# Nanobody design against elongation factor 1-beta

The target was elongation factor 1-beta from candidate division MSBL1, possibly a single domain of the protein. The site comprised several β-strands and adjoining loops, including both ends of the chain, and mixed charged with hydrophobic side chains.

Target sequence: MSEVAVTLQIMPDGTEIDLDKLEEKVKKAIEVESLKREPVAFGLESLRVITVIPDASGGTDKIEEKILAIDGVQNVKVTDVRRLL

Starting nanobody: QVQLQESGGGSVQPGGSLTLSCAASGYISDIILTGWFRQAPGKENEGVAAIARKLGRATYADSVKGRFTISRDNAKDTVYLRMNSLKPEDTAIYYCASLTDNYRIGGGWSYWGQGTQVTVSS

Backbone model:
């Protein structure tokens, strides 16, 4: 069984969302290897998050569900999955 | 920019042990993974072990499971490969490599060291 690195783009509901608090909630919901803010448009920023999980964990669906359940998240997309080796 | 420097290579008899080190400098906070790769003469490069920088999840090639251990010391920005029960087939140049969080999808690893020779022979 191998590990995979999964990259997520998390879109907040709007510019009013406190990104410091959103980041805290994301870190409580999933294991975070890297988290960075990326500008999207006109003052809106998304979160680029990288997490490392076992390949056999049922894929990315569980992670997406956990993130979508967070107040202030409009959307989550898996933008990359890559094996460590 | 990230710079990687391997050390700890050398010659040992079969059954011996060596520990390799990979010291990182530069923009090390961007590193998400560090891995060890090896290339024996006339053979293709193969992955040996990799470790996630922050939370420490590790993976190993089947050929080294139970014999090699990868670890990291984030205070020293160094990743180690402890190699026990070495066999002649472990003889190779060992390279460390890092993957940064801005990596290109479908691309290789972001930065590579220069390599350190490990020789296992009677």
């Amino acid at each position: 069984m191998s590990e995979v690195a999964v990259t997520l783009q998390i879109m907040p509901d709007g510019t009013e969302i406190d990104l410091d608090k959103l980041e805290e909630k994301v870190k409580k919901a999933i294991e975070v290897e890297s988290l960075k803010r990326e500008p999207v448009a006109f003052g809106l920023e998304s979160l680029r998050v990288i997490t490392v999980i076992p390949d056999a964990s049922g894929g990315t669906d569980k992670i997406e569900e956990k993130i979508l359940a967070i107040d202030g998240v409009q959307n989550v997309k898996v933008t990359d999955v890559r094996r460590l080796l | 920019q990230v710079q990687l420097q391997e050390s700890g290579g050398g010659s040992v008899q079969p059954g011996g042990s060596l520990t390799l080190s990979c010291a990182a400098s530069g923009y090390i906070s961007d590193i998400i993974l560090t891995g060890w790769f090896r290339q024996a003469p006339g053979k293709e490069n193969e992955g040996v072990a990799a470790i996630a920088r922050k939370l420490g999840r590790a993976t190993y090639a089947d050929s080294v499971k139970g014999r090699f251990t990868i670890s990291r010391d984030n205070a020293k920005d160094t990743v180690y490969l402890r190699m026990n029960s070495l066999k002649p087939e472990d003889t190779a140049i060992y390279y460390c490599a890092s993957l940064t969080d801005n990596y290109r999808i479908g691309g290789g690893w972001s930065y590579w060291g220069q390599g350190t020779q490990v020789t296992v022979s009677s």

All structures and binding effects here were model predictions, and experiments might show otherwise. Residues were numbered sequentially along each chain, not by an antibody scheme. Each candidate carried swaps made in the template, the best design up to that point.

## 1. N102E/Y103M

N102E/Y103M reduced predicted binding. In the binder's CDR3, Asn102 had only grazed target Arg48, whereas Tyr103 had hydrogen-bonded to target Thr7 and Asp80 and packed against Asp80 and Arg82. Methionine lacked the ring and hydroxyl, a plausible cost, but the candidate could not be placed reliably.

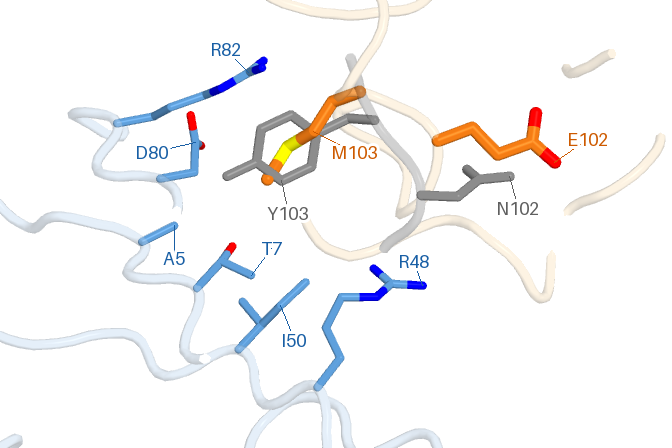
N102E/Y103M near target Thr7, Arg48, Asp80 and Arg82, with old side chains gray, new ones orange and target residues blue. Each close-up shows one of several predicted models, with close polar atoms joined by dashes; the text goes by what most predictions agree on, which may be fewer bonds.

## 2. L55R/G107R

L55R/G107R was far inferior by the score. Binder Leu55, in CDR2, had rested against target Glu31 and Glu33, while the backbone of CDR3 Gly107 had bonded to target Arg82. Either arginine might have crowded these close approaches, although no dependable pose emerged.

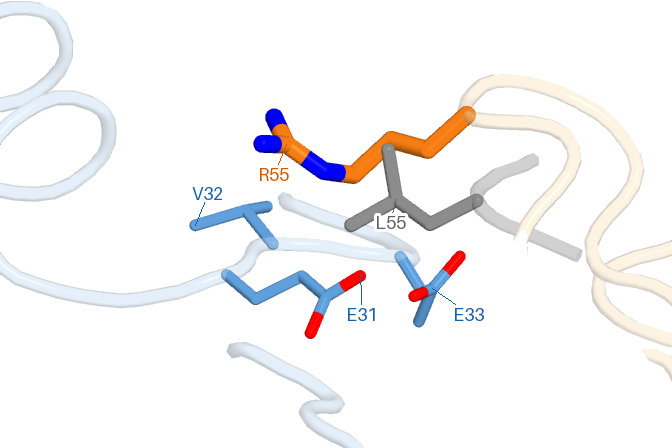
L55R beside target Glu31, Val32 and Glu33.

## 3. A58T/L99V

With A58T/L99V, predicted binding fell and the binding mode became uncertain. Binder Ala58 had scarcely reached target Glu3, but Leu99 in CDR3 had packed against target Arg82. The shorter valine may have fallen short of that contact.

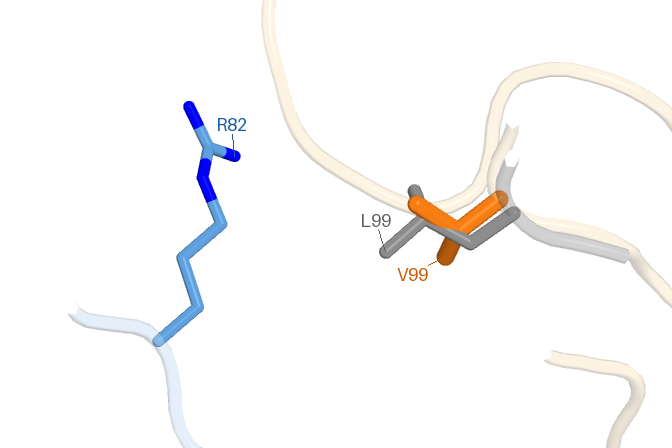
L99V beside target Arg82.

## 4. A50R/A58G

A50R/A58G sharply reduced predicted binding and left no trustworthy pose. Binder Ala50 had lain against target Leu85, a hydrophobic contact probably ill suited to a long, charged arginine. Glycine at binder position 58 may also have loosened CDR2.

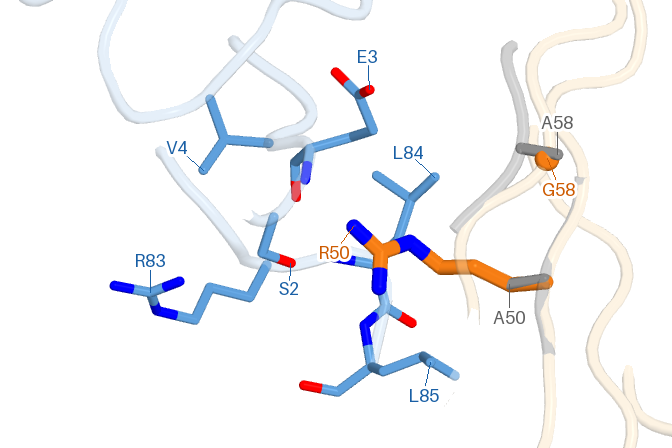
A50R/A58G laid onto the template's pose, near target Glu3, Leu84 and Leu85.

## 5. R57K/D101E

R57K/D101E was inferior by the score, and its placement was unresolved. Binder Arg57 had paired with target Glu31 and bonded to the backbone of target Val52. Binder Asp101 had engaged target Ser34, Lys36 and Arg48. Both swaps preserved charge, suggesting that geometry also mattered at one or both positions.

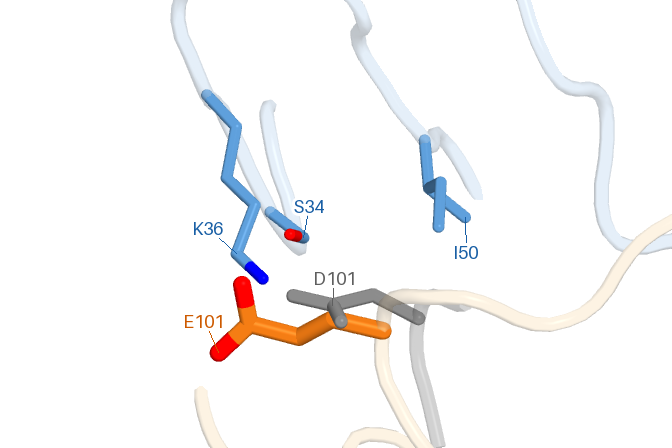
D101E near target Ser34, Lys36 and Ile50.

## 6. Y103T/G108D

Predicted binding dropped steeply with Y103T/G108D. Threonine was probably too short to reproduce binder Tyr103's packing against target Asp80 and Arg82. Aspartate could have constrained CDR3 at Gly108, which had brushed target Arg82. Without a reliable pose, both explanations remained tentative.

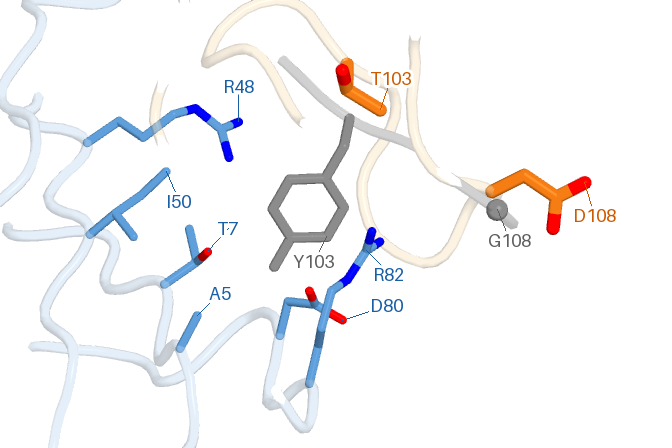
Y103T/G108D near target Thr7, Asp80 and Arg82.

## 7. K54I/G106D

K54I/G106D greatly improved predicted binding and became the template. Binder Ile54 kept lysine's backbone hydrogen bond and packing with target Glu33, while neither residue at CDR3 position 106 made a steady contact in this comparison.

Elsewhere, binder Leu55 gained packing against target Val32 and Val52, and binder Ile32 against Glu33. Binder Ala52 and Ile105 lost their packing on target Glu33 and Asp80, respectively. The branched isoleucine may have settled CDR2 more snugly, but the swaps were not tested separately.

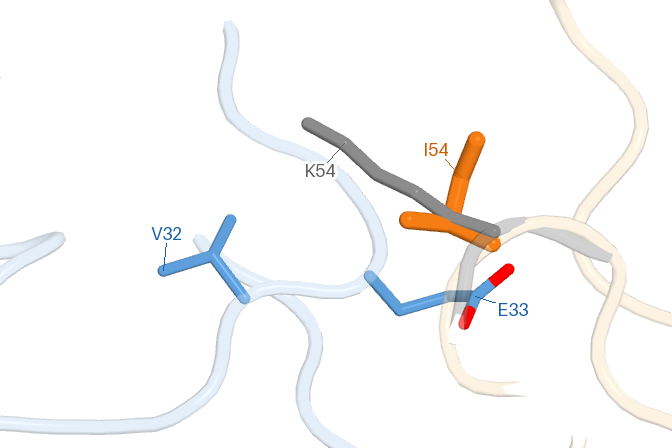
K54I beside target Val32 and Glu33.

## 8. D30W/Y103N

D30W/Y103N lowered predicted binding. In CDR1, tryptophan gave up binder Asp30's salt bridge to target Lys36 and found no stable replacement. Binder Asn103 only skimmed target Arg82, where tyrosine had packed against both it and Asp80. Binder Asp101 gained a salt bridge to target Arg48 but lost its bond to Ser34.

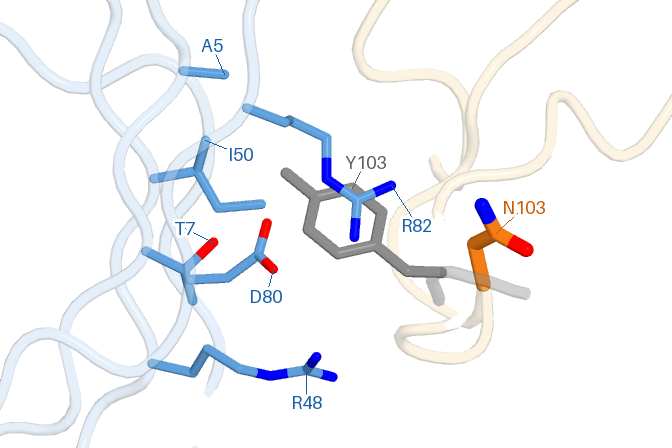
Y103N near target Arg48, Asp80 and Arg82.

## 9. A52G/L55M

By the score, A52G/L55M was much inferior, with no credible pose. Binder Leu55 had packed among target Glu31, Val32, Glu33 and Val52, and binder Ala52 had lightly touched the last two. Glycine and methionine were both more flexible and may have destabilized this CDR2 fit.

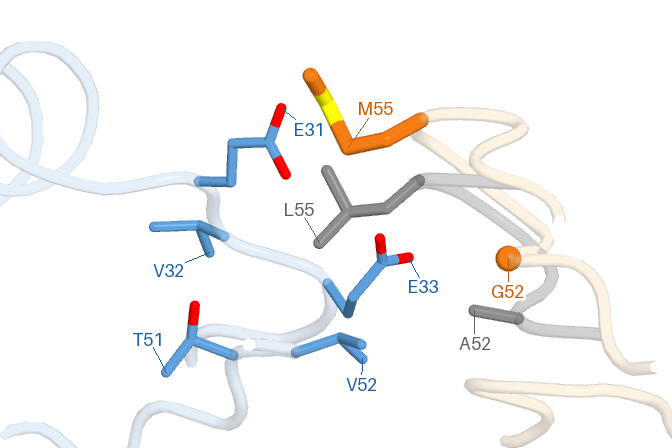
A52G/L55M near target Glu31, Val32, Glu33 and Val52.

## 10. D30N/I54K

D30N/I54K strongly reduced predicted binding. Neutral Asn30 on the binder held target Lys36 by a hydrogen bond instead of a salt bridge. The restored binder Lys54 still contacted target Glu33 but lay near the like charge of target Lys27. Binder Leu55 also lost packing against target Glu33 and Val52. Despite new contacts elsewhere, the result was consistent with isoleucine suiting position 54, though it did not isolate that effect.

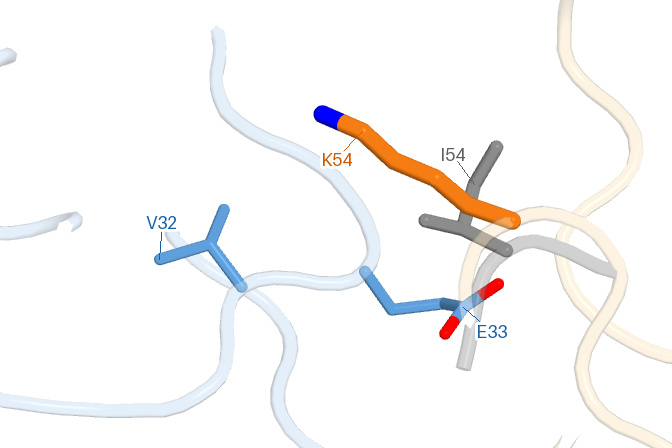
I54K beside target Val32 and Glu33.

## 11. I54P/D101E

I54P/D101E was markedly inferior by the score and could not be positioned with confidence. Proline, lacking an amide hydrogen, could have disrupted binder Ile54's backbone bond to target Glu33. Glutamate may again have been too long for binder Asp101's place among target Ser34, Lys36 and Arg48.

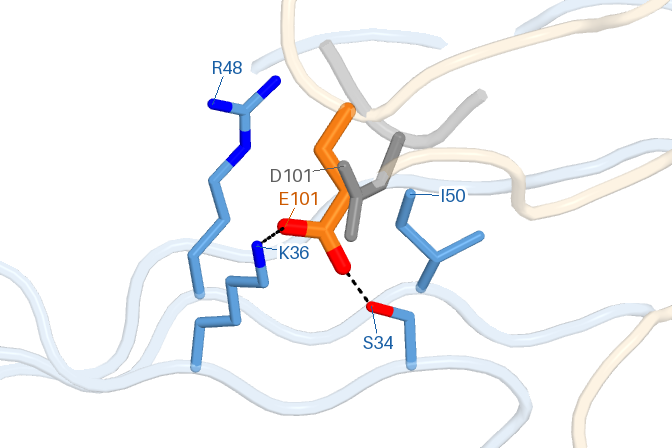
D101E near target Ser34, Lys36 and Arg48.

## 12. R53I/D101N

R53I/D101N left predicted binding essentially unchanged, and the template was retained. Binder position 53 bonded to target Glu33 through its backbone, which isoleucine preserved. Binder Asn101 lost the salt bridge to target Lys36 but kept that packing and the bonds to Ser34 and Arg48. Length may have mattered more than charge there, or new contacts with target Val52, Asp80 and Arg82 may have compensated.

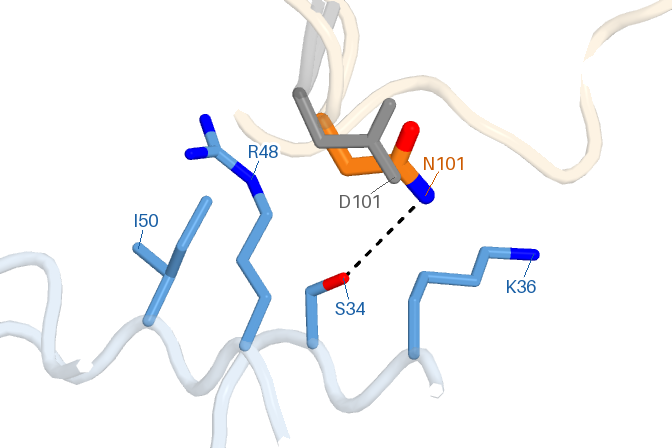
D101N near target Ser34, Lys36 and Arg48.

## 13. T59Y/Y103D

A large reduction in predicted binding followed T59Y/Y103D. Binder Thr59 had fitted against target Leu84 and Leu85, where tyrosine may have been too bulky. Aspartate at binder position 103 risked repelling target Asp80. The pose was too uncertain to confirm either idea.

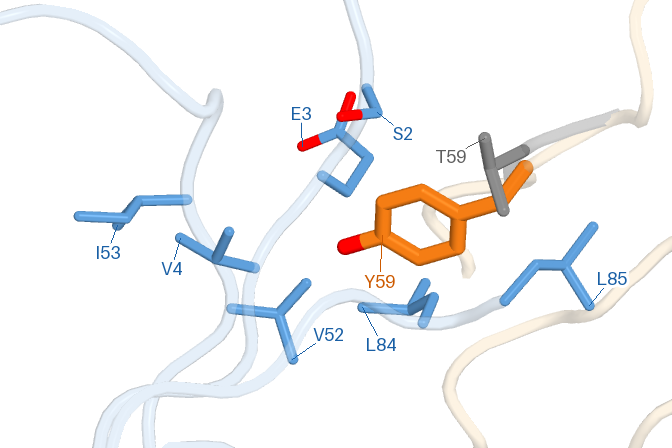
T59Y laid onto the template's pose, near target Glu3, Leu84 and Leu85.

## 14. L33A/W109Y

L33A/W109Y was superior by the score and was carried forward. Binder Trp109 had hardly met target Leu84, whereas tyrosine packed against it and hydrogen-bonded to its backbone. CDR1 Ala33 maintained leucine's contact with the same residue, so the two smaller side chains may have accommodated it better.

Binder Ala52 gained packing on target Val52, and binder Asp101 a salt bridge to target Arg48. Binder Thr59 and Asp101 ceased packing against target Leu84 and Lys36, respectively.

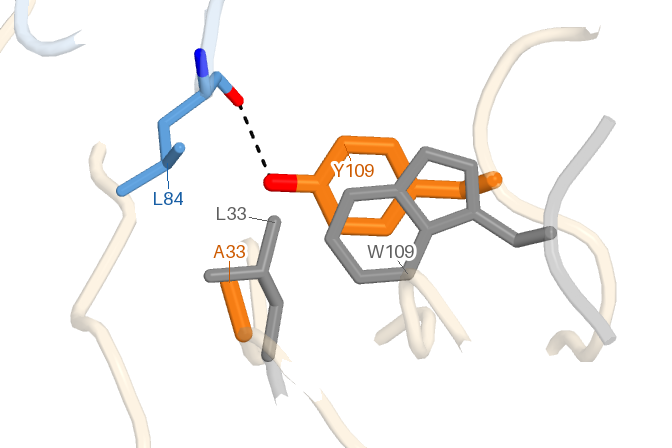
L33A/W109Y around target Leu84.

## 15. Y103F/Y109T

Y103F/Y109T reduced predicted binding substantially. Binder Tyr103 by then only grazed target Arg48, as did phenylalanine. Binder Thr109, however, lost both of tyrosine's contacts with target Leu84 and merely brushed Arg82, making it the likelier cause.

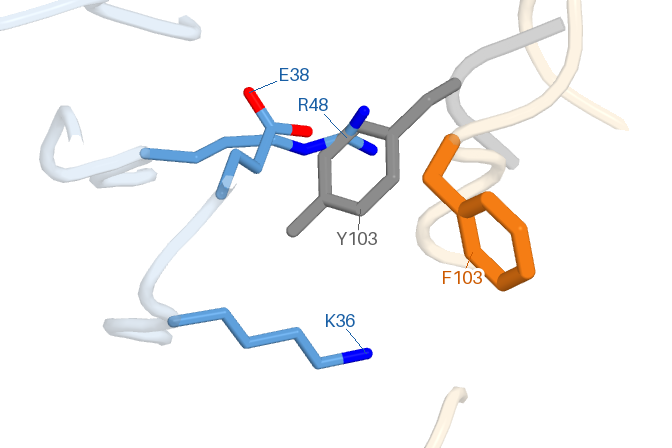
Y103F near target Lys36, Glu38 and Arg48.

## 16. R53L/L99K

R53L/L99K proved far inferior by the score. Binder Leu53 retained the backbone bond to target Glu33. Binder Lys99 abandoned leucine's packing on target Arg82 and barely reached Arg83, and binder Asp101 lost its salt bridge to target Arg48. A positive charge beside two arginines was the more plausible liability.

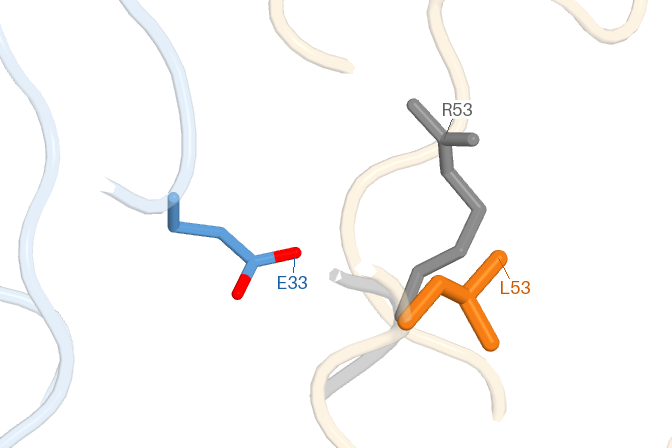
R53L beside target Glu33.

## The resulting design and the target's preferences

Candidate 14, carrying L33A/K54I/G106D/W109Y, was the best overall, with a confidently modelled interface and predicted binding far improved over the start. In its final model, binder Asp106 formed a salt bridge with target Arg82 while lying near the like charge of Asp80.

Final nanobody: QVQLQESGGGSVQPGGSLTLSCAASGYISDIIATGWFRQAPGKENEGVAAIARILGRATYADSVKGRFTISRDNAKDTVYLRMNSLKPEDTAIYYCASLTDNYRIDGGYSYWGQGTQVTVSS

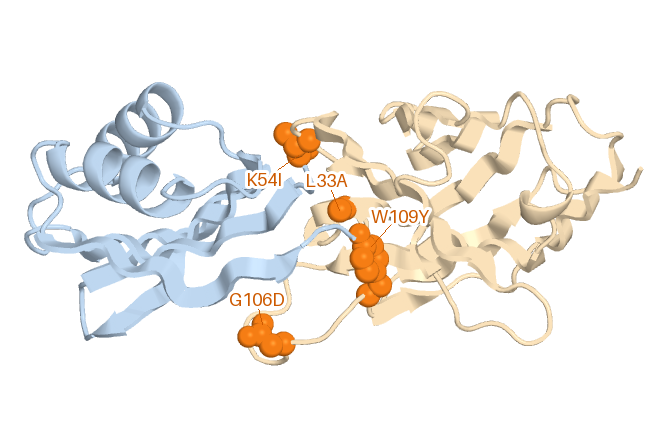
The final complex, with the target pale blue, the binder pale orange and side chains differing from the start as orange spheres.

Because swaps came in pairs, preferences at single positions remained inferences. The predictions favored a CDR2 whose backbone bonded to target Glu33, with branched, hydrophobic Ile54 and Leu55 packing alongside and Arg57 reaching target Glu31 and Val52. Around target Leu84 and Leu85, they favored small binder residues at 33, 50 and 59, together with Tyr109. Target Lys36 and Arg48 were best met by short acidic side chains at binder positions 30 and 101, although asparagine was tolerated at 101 in one pairing. Target Arg82 was served by binder Leu99 and Asp106.

The predictions argued against bulk at binder positions 50 and 59, lysine at 54 or 99, proline or added flexibility in CDR2, and glutamate at 101. Every candidate that replaced binder Tyr103 also fared worse, although its faded contacts did not explain why it would still matter.